The target was an RluA family pseudouridine synthase from Thermodesulfobacteriota.

Target sequence: MKGSIILPEILYEDKHILVINKPPGLIIQGAKKDKESLLTILKNFIKKRDNKAGNVFLGIVHRLDKKVSGALVFAKRSKSAKRLFESFQKKEIIKLYLAVVEGVLKGEGIWEDYLLWDSKKRKTVVLKEASKNTKKAITFYFTLYNFKNRTFVLLFPITGRKHQLRAVLFKRGYPIIGDIKYGSKKRILNGKAILLHSLYLSFPHPINKEKLEFWAKVPDYFFFNVKHKEKILRLLKNVHKYLNRIKYEENKNFK

Starting nanobody (VHH) binder, numbered sequentially along the chain: EVQLVESGGGLVQPGRSLTLSCAASGFTINYYLMGWYRQAPGKQRELVAAIHGFVPNYADSVKGRFTISRDNAKNSIYLQMNSLRPEDTALYYCARLVKLLEGYEVLVWGQGTQVTVSS

Here is the predicted structure of the unmutated complex.
């Protein structure tokens, strides 16, 4: 039980990148007890598998919170890390999350928020207006279905602010199930998980720039109804429309 | 033109081994999801194994007996079939795939190579 280390499902690997389905309850990299971090687990696996004498490089280019599951990409070389990081900065990445929230959320739309990280409480506060210490957050949301006063919702965050999805859903009265810090009334897997999953990740390969797409299987404890898969595909097509609109507004404001 | 050409099929005794090859032309297989399907007489085609990058996945019926691999330099994938059984008798197809939220979609089929396992 203690010291049990589970290798995450590997979705894709080549010489340059490693894509996994992150389980809940693992930090990516930590200052203390880093021996149990996702990064350490993956480096040790690669070192043993490939019989490497030296240290294994894995570059972190984006993160998922400890209790969040789903698709995550690592760079296996420093040049690949730089190129992937640049793709994240240029918004060449598509990340689609599935969340299960308390309450009946309806419709679809775009949320714009101003977020402030409170380092003492280790919590993000959502503010109505910009201030010097806030960071802007943009989130597209698309409801899939409601079931027994809960909503399955797809989320496409344009920005990647700390705890963004958790904070903006809480502000609107729809806490993610299991997310006690952000207003949930229910604990999932003894506090190990929240019902937030990185469902889909798309990015250009760092070497040849081909678009890669990865789907991370939804954990069984979500009780997700797969009959809604076609709606997910239609909404993913709409994500491209929102991306193009955002690029147009950015260019328009250069004056 | 995009083509997948299988080879290495044949008649083999139960318990023995066979290696299938699939050479791709008209595209490079690097980074794409590739796989093997089979169709037994009177049955539908079924996925046997798939490989994305170097990450394999197998049907339960062949786990531990079959190994899929790729060689990007030769633009080819392979299926090593060990401990062959009569029920492995089928026409084996190479395929280029995409993975969907649920299951796979075949973009390109090969023409197939026959594997027959009998005494």
């Amino acid at each position: 039980m203690k010291g049990s280390i589970i290798l995450p499902e590997i979705l894709y690997e080549d010489k340059h990148i490693l894509v996994i389905n992150k389980p809940p309850g693992l930090i990516i990299q930590g200052a203390k007890k880093d021996k149990e971090s996702l990064l350490t687990i993956l480096k040790n696996f690669i070192k043993k598998r490939d019989n490497k004498a030296g240290n294994v490089f894995l570059g972190i280019v984006h993160r998922l919170d400890k209790k969040v599951s789903g698709a995550l990409v690592f760079a296996k070389r420093s040049k690949s890390a730089k190129r992937l990081f640049e793709s994240f900065q240029k918004k060449e990445i598509i990340k689609l999350y599935l969340a299960v929230v308390e309450g009946v959320l309806k419709g679809e739309g775009i949320w714009e928020d101003y977020l402030l990280w409170d380092s003492k409480k280790r919590k993000t506060v959502v503010l109505k207006e910009a201030s010097k210490n806030t960071k802007k957050a943009i989130t597209f949301y698309f409801t899939l279905y409601n079931f027994k006063n809960r909503t399955f919702v797809l989320l496409f965050p344009i920005t990647g602010r700390k705890h963004q999805l958790r904070a903006v859903l809480f502000k609107r009265g729809y806490p993610i199930i299991g997310d006690i810090k952000y207003g949930s009334k229910k604990r999932i897997l003894n506090g190990k998980a929240i019902l937030l999953h990185s469902l889909y990740l798309s990015f250009p390969h760092p070497i040849n720039k081909e678009k890669l797409e990865f789907w991370a299987k939804v954990p069984d404890y979500f009780f997700f109804n797969v009959k809604h898969k076609e709606k997910i595909l239609r909404l993913l097509k709409n994500v491209h429309k929102y991306l193009n609109r955002i690029k147009y507004e950015e260019n328009k404001n250069f004056k | 033109e995009v083509q997948l050409v299988e080879s290495g099929g044949g008649l083999v005794q139960p318990g023995r081994s066979l290696t299938l090859s699939c050479a791709a032309s008209g595209f490079t297989i690097n980074y794409y999801l590739m796989g093997w399907y089979r169709q037994a007489p009177g049955k539908q085609r079924e996925l046997v194994a798939a490989i994305h990058g170097f990450v394999p996945n197998y049907a339960d019926s062949v786990k531990g007996r079959f190994t899929i691999s790729r060689d990007n330099a030769k633009n080819s994938i392979y299926l090593q079939m060990n401990s062959l059984r009569p029920e492995d008798t089928a026409l084996y197809y190479c395929a280029r795939l995409v993975k969907l939220l649920e299951g796979y979609e075949v973009l390109v089929w090969g023409q197939g190579t026959q594997v027959t396992v009998s005494s």

All structures and effects on binding were computed rather than measured, and each outcome reflected how a modeled interface was rated.

Modeling suggested that, upon the K99L mutation in CDR3, the binder lost affinity for the target. Binder Lys99 had only grazed target Trp215, and the leucine mutant could not be placed on the target reliably. So slight an original contact did not explain the loss. The starting design was kept.

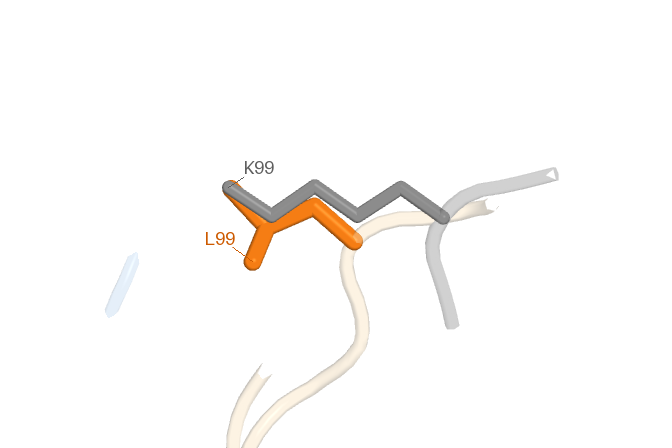
Close-up of K99L, with the old side chain in gray and the new one in orange; target residues, blue in these views, are too distant to be drawn here. Here and below, any dashes link polar atoms that lie close in one sampled model; the discussion ignores those that don't recur across predictions.

For the Y31S mutant, altered in CDR1, the predicted strength of binding grew. Binder Tyr31 had rested against target His205 and Asn208, whereas Ser31 formed hydrogen bonds with target Asn208 and Glu210. A small hydroxyl side chain probably suited this polar patch better than a bulky ring did. Y31S was carried forward.

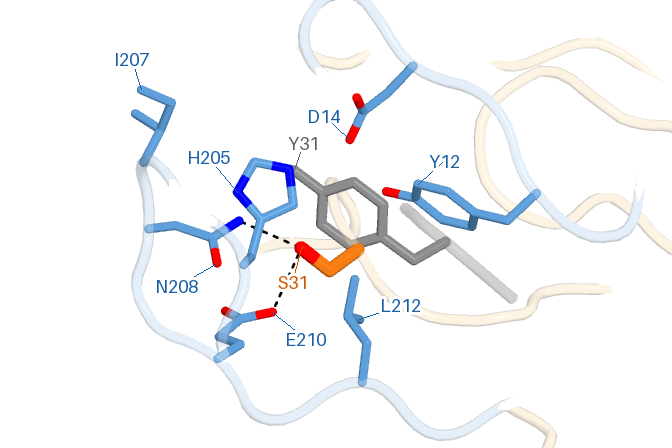
Close-up of Y31S, with target residues including Tyr12, His205, Asn208 and Glu210.

Next to the best design so far, the Y32R mutant was predicted to bind the target better. In CDR1, Tyr32 had lain against Glu210 on a target strand. Arg32 preserved that packing and added a salt bridge to the same glutamate, so the gain plausibly came from pairing an acidic side chain with a positive charge. Y32R was retained alongside Y31S.

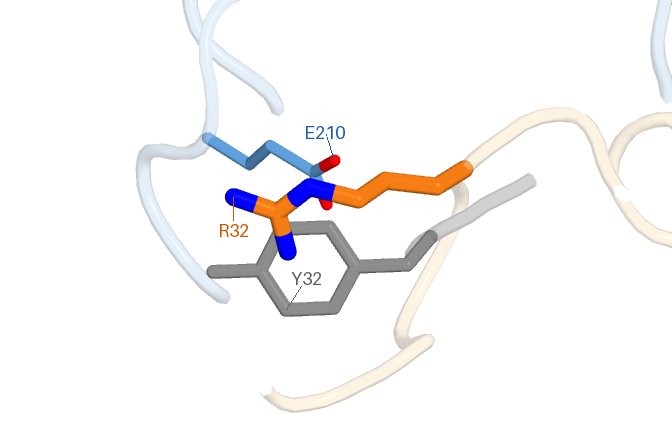
Close-up of Y32R, with target Glu210.

The binder bearing F54W in CDR2 was expected to engage the target more tightly than the best design so far did. Phe54 and Trp54 each made a main-chain hydrogen bond to the backbone of target Glu13 and packed against target Glu13, Asp14 and Lys15. Because the partners were the same, the contacts alone did not explain the gain, although the larger indole ring may have covered this stretch more fully. F54W was carried forward.

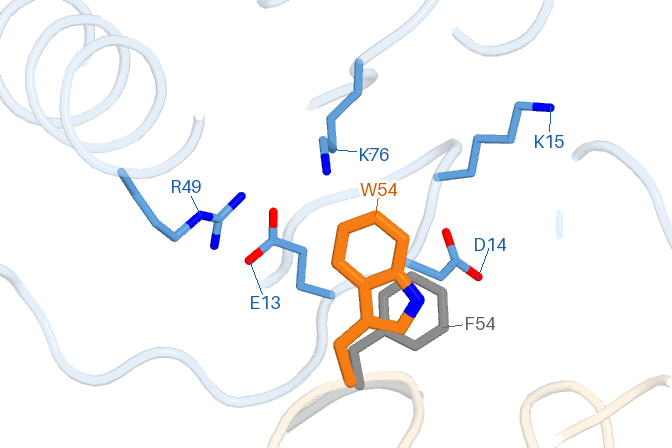
Close-up of F54W, with target Glu13, Asp14, Lys15, Arg49 and Lys76.

With V55N in CDR2, the modeled hold of the binder on the target loosened greatly. Binder Val55 had packed against the target strand residues Tyr12 and Glu13, whereas Asn55 found no lasting partner. The binder also shifted on the target, and its Glu102 lost contact with target Val226. A polar amide was probably a poor substitute for a nonpolar side chain that helped seat the binder. Val55 was kept.

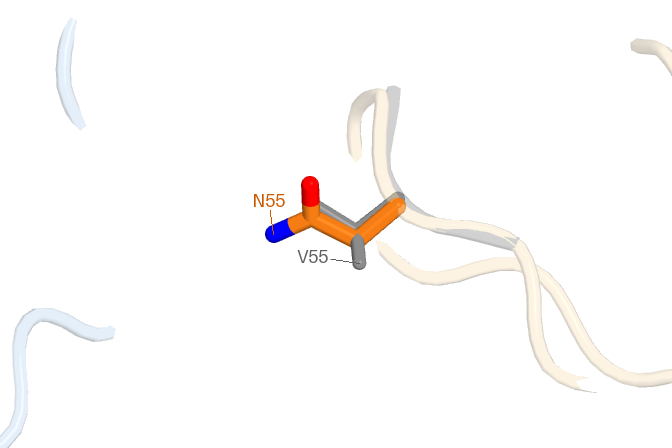
Close-up of V55N, with no target residue near enough to be drawn.

Modeling suggested that, upon the W54P mutation in CDR2, the binder lost much of its affinity for the target. Binder Trp54 had supplied a backbone hydrogen bond to target Glu13 and packing along target Glu13 to Lys15, but the proline mutant had no dependable bound position. Proline lacks both a backbone amide hydrogen and a broad aromatic surface, so it may have undermined both interactions that phenylalanine and tryptophan shared. The mutation was discarded.

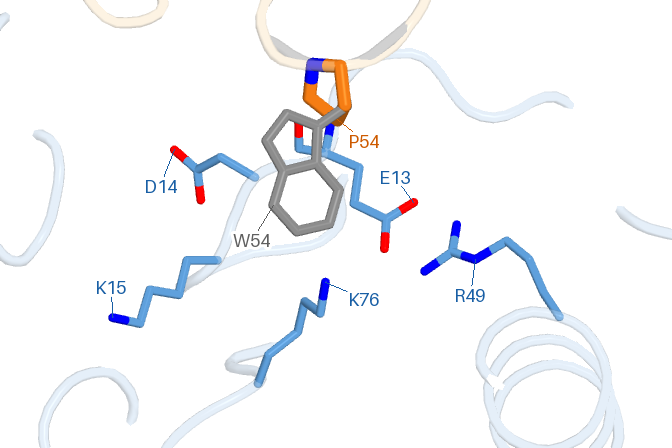
Close-up of W54P, with target Glu13, Asp14, Lys15, Arg49 and Lys76.

For the V98R mutant, altered in CDR3, the computed strength of binding grew. Binder Val98 had made no consistent contact with the target, while Arg98 formed a salt bridge with Glu213 on a target strand. The long, positively charged side chain apparently reached a carboxylate that valine could neither touch nor complement. V98R joined the retained mutations.

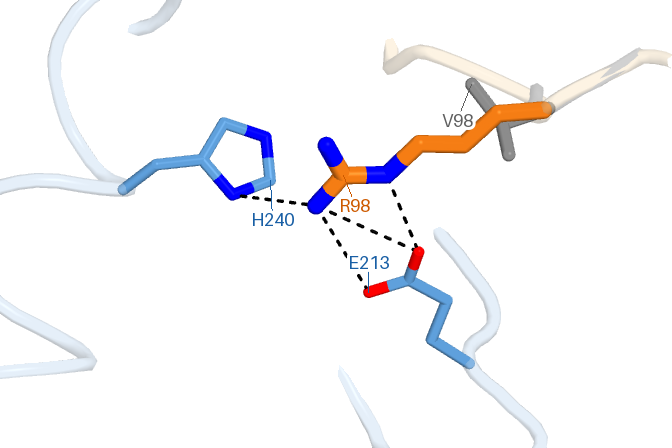
Close-up of V98R, with target Glu213 and His240.

Next to the best design so far, the N30H mutant was predicted to bind the target about equally well. In CDR1, Asn30 had packed against target Glu210 and hydrogen-bonded to it, whereas His30 only brushed target Asn208 and Glu210. The hydrogen bond thus seemed dispensable, perhaps because binder Ser31 and Arg32 also engaged that glutamate. Asn30 stayed in place.

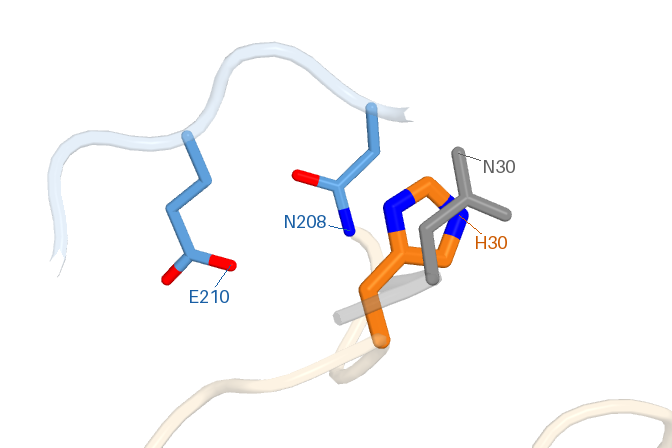
Close-up of N30H, with target Asn208 and Glu210.

The binder bearing S31G in CDR1 was expected to engage the target less tightly than the best design so far did. Binder Ser31 had packed against target Tyr12 and hydrogen-bonded to target Glu210, while Gly31 made only glancing contact with target Tyr12 and Leu212. Binder Asn30 also lost its hydrogen bond and packing with Glu210. Serine had now outranked both tyrosine and glycine, which suggested that small size helped when it came with a well-placed hydroxyl; glycine may also have made the loop more mobile. Ser31 was kept.

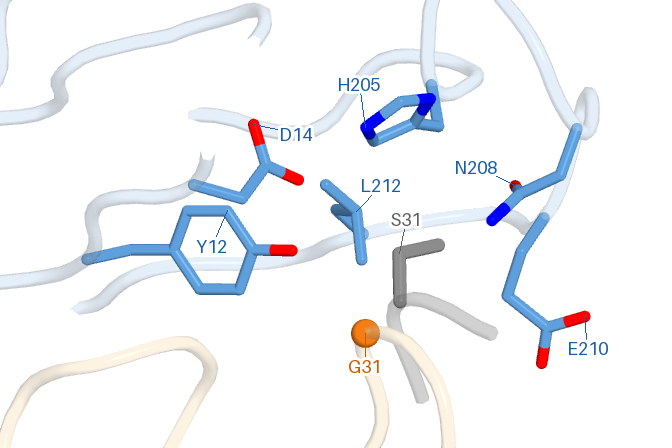
Close-up of S31G, with target residues including Tyr12, Asn208, Glu210 and Leu212.

With H52L in CDR2, the predicted hold of the binder on the target loosened. Leu52 packed against target Tyr12 and Phe214, as His52 had, but nearby binder Val55 lost its contact with target Glu13. The flat imidazole may have fitted these aromatic residues better than branched leucine did, and so positioned the rest of the loop more favorably. His52 was retained.

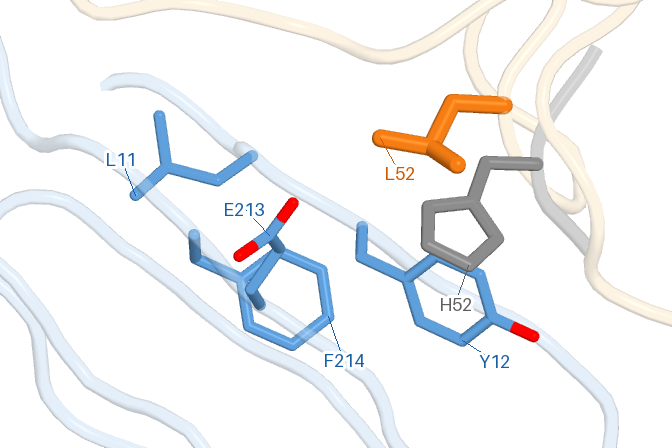
Close-up of H52L, with target Leu11, Tyr12, Glu213 and Phe214.

Modeling suggested that, upon the L101P mutation in CDR3, the binder retained roughly the same affinity for the target. Binder Leu101 had touched target Leu199, Trp215 and Leu236. Pro101 stayed against Trp215 and exchanged the other partners for the target helix residues Lys229 and Leu233. Binder Val55 also gained packing with target Ile10, and binder Lys99 with Trp215. These gains and losses appeared to balance, and the mutation was not carried forward.

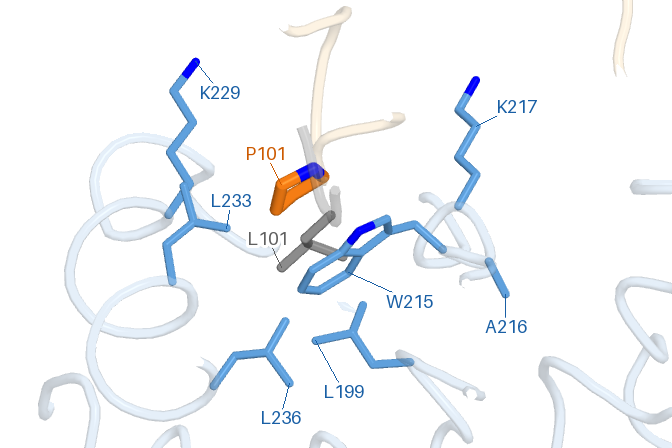
Close-up of L101P, with target residues including Leu199, Trp215, Lys229, Leu233 and Leu236.

For the K99P mutant, also in CDR3, the predicted strength of binding grew. By this stage, binder Lys99 made a backbone hydrogen bond to target Trp215. Pro99 kept that bond and packed against target Glu213 and Trp215, while binder Arg98 gained packing with Glu213. Since leucine had fared worse than lysine here, albeit in the starting design, the benefit probably owed more to the compact ring and restricted backbone of proline than to nonpolar character alone. K99P was carried forward.

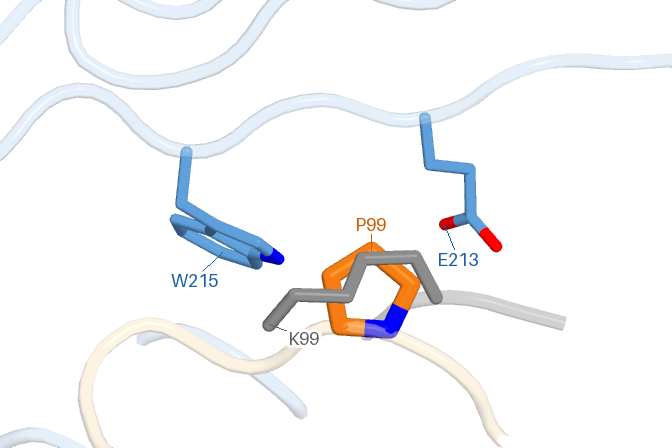
Close-up of K99P, with target Glu213 and Trp215.

Next to the best design so far, the G53F mutant was predicted to bind the target far worse. In CDR2, Gly53 had only skimmed target Tyr12 and Glu13, and with phenylalanine there the complex could not be modeled with confidence. Lying between binder His52 and Trp54, this position may have had no room for a ring, or may have needed a backbone conformation that glycine adopts most easily. Gly53 was kept.

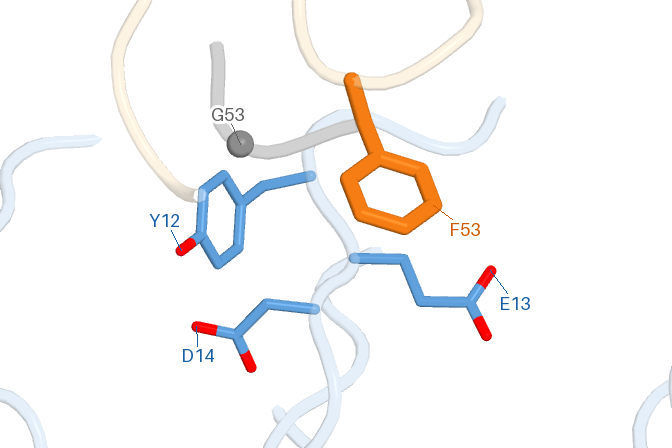
Close-up of G53F, with target Tyr12, Glu13 and Asp14.

The binder bearing R98W in CDR3 was expected to engage the target far less tightly than the best design so far did. Binder Arg98 had packed against target Glu213 and formed a salt bridge with it. Trp98 still packed there but offered a hydrogen bond in place of the ion pair. Arginine had therefore outranked both valine and tryptophan, which pointed to positive charge as the useful feature, although the rigid bulk of the indole may have added to the loss. Arg98 was retained.

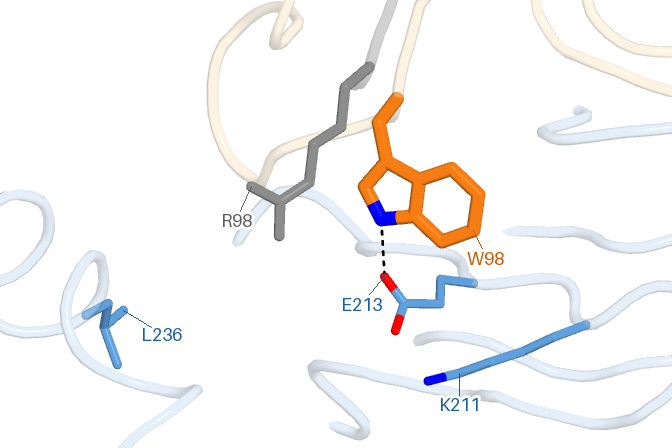
Close-up of R98W, with target Lys211, Glu213 and Leu236.

The best design overall carried Y31S/Y32R/F54W/V98R/K99P. It was predicted to bind far better than the starting design, and its interface was modeled with confidence.

Final binder sequence: EVQLVESGGGLVQPGRSLTLSCAASGFTINSRLMGWYRQAPGKQRELVAAIHGWVPNYADSVKGRFTISRDNAKNSIYLQMNSLRPEDTALYYCARLRPLLEGYEVLVWGQGTQVTVSS

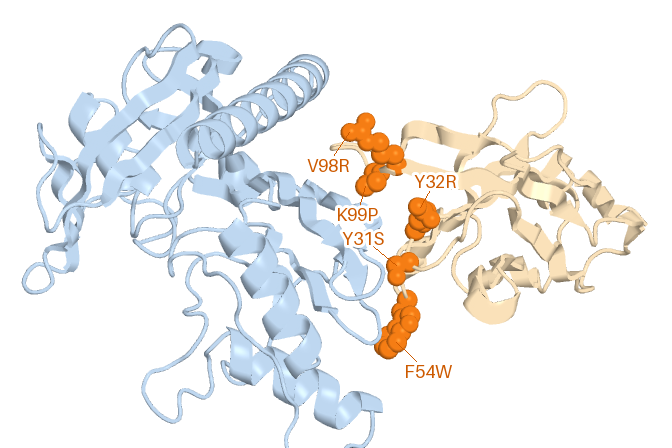
The whole final complex, with the target in pale blue, the binder in pale orange and the side chains that differ from the starting design as orange spheres.

Taken together, the predictions favored a binder that met two target glutamates with positive charge, through Arg32 at target Glu210 and Arg98 at target Glu213. At binder position 31 they favored a small, polar serine, although in the final complex it packed against target Tyr12 without its earlier hydrogen bonds. In CDR2 they favored His52 against target Tyr12 and Phe214, glycine at 53, a large aromatic residue at 54 with its backbone bonded to target Glu13, and nonpolar Val55 along target Ile10 to Glu13. In CDR3 they favored Pro99 against target Glu213 and Trp215. Binder Leu100, Leu101 and Glu102 extended the interface over target Leu233, Trp215, Val226 and Lys229, though of these three only Leu101 was varied.

Histidine at binder position 30 and proline at 101 were tolerated without predicted benefit. The changes to avoid, according to the models, were above all phenylalanine at 53, proline at 54, asparagine at 55 and tryptophan at 98, followed by glycine at 31 and leucine at 52 or 99.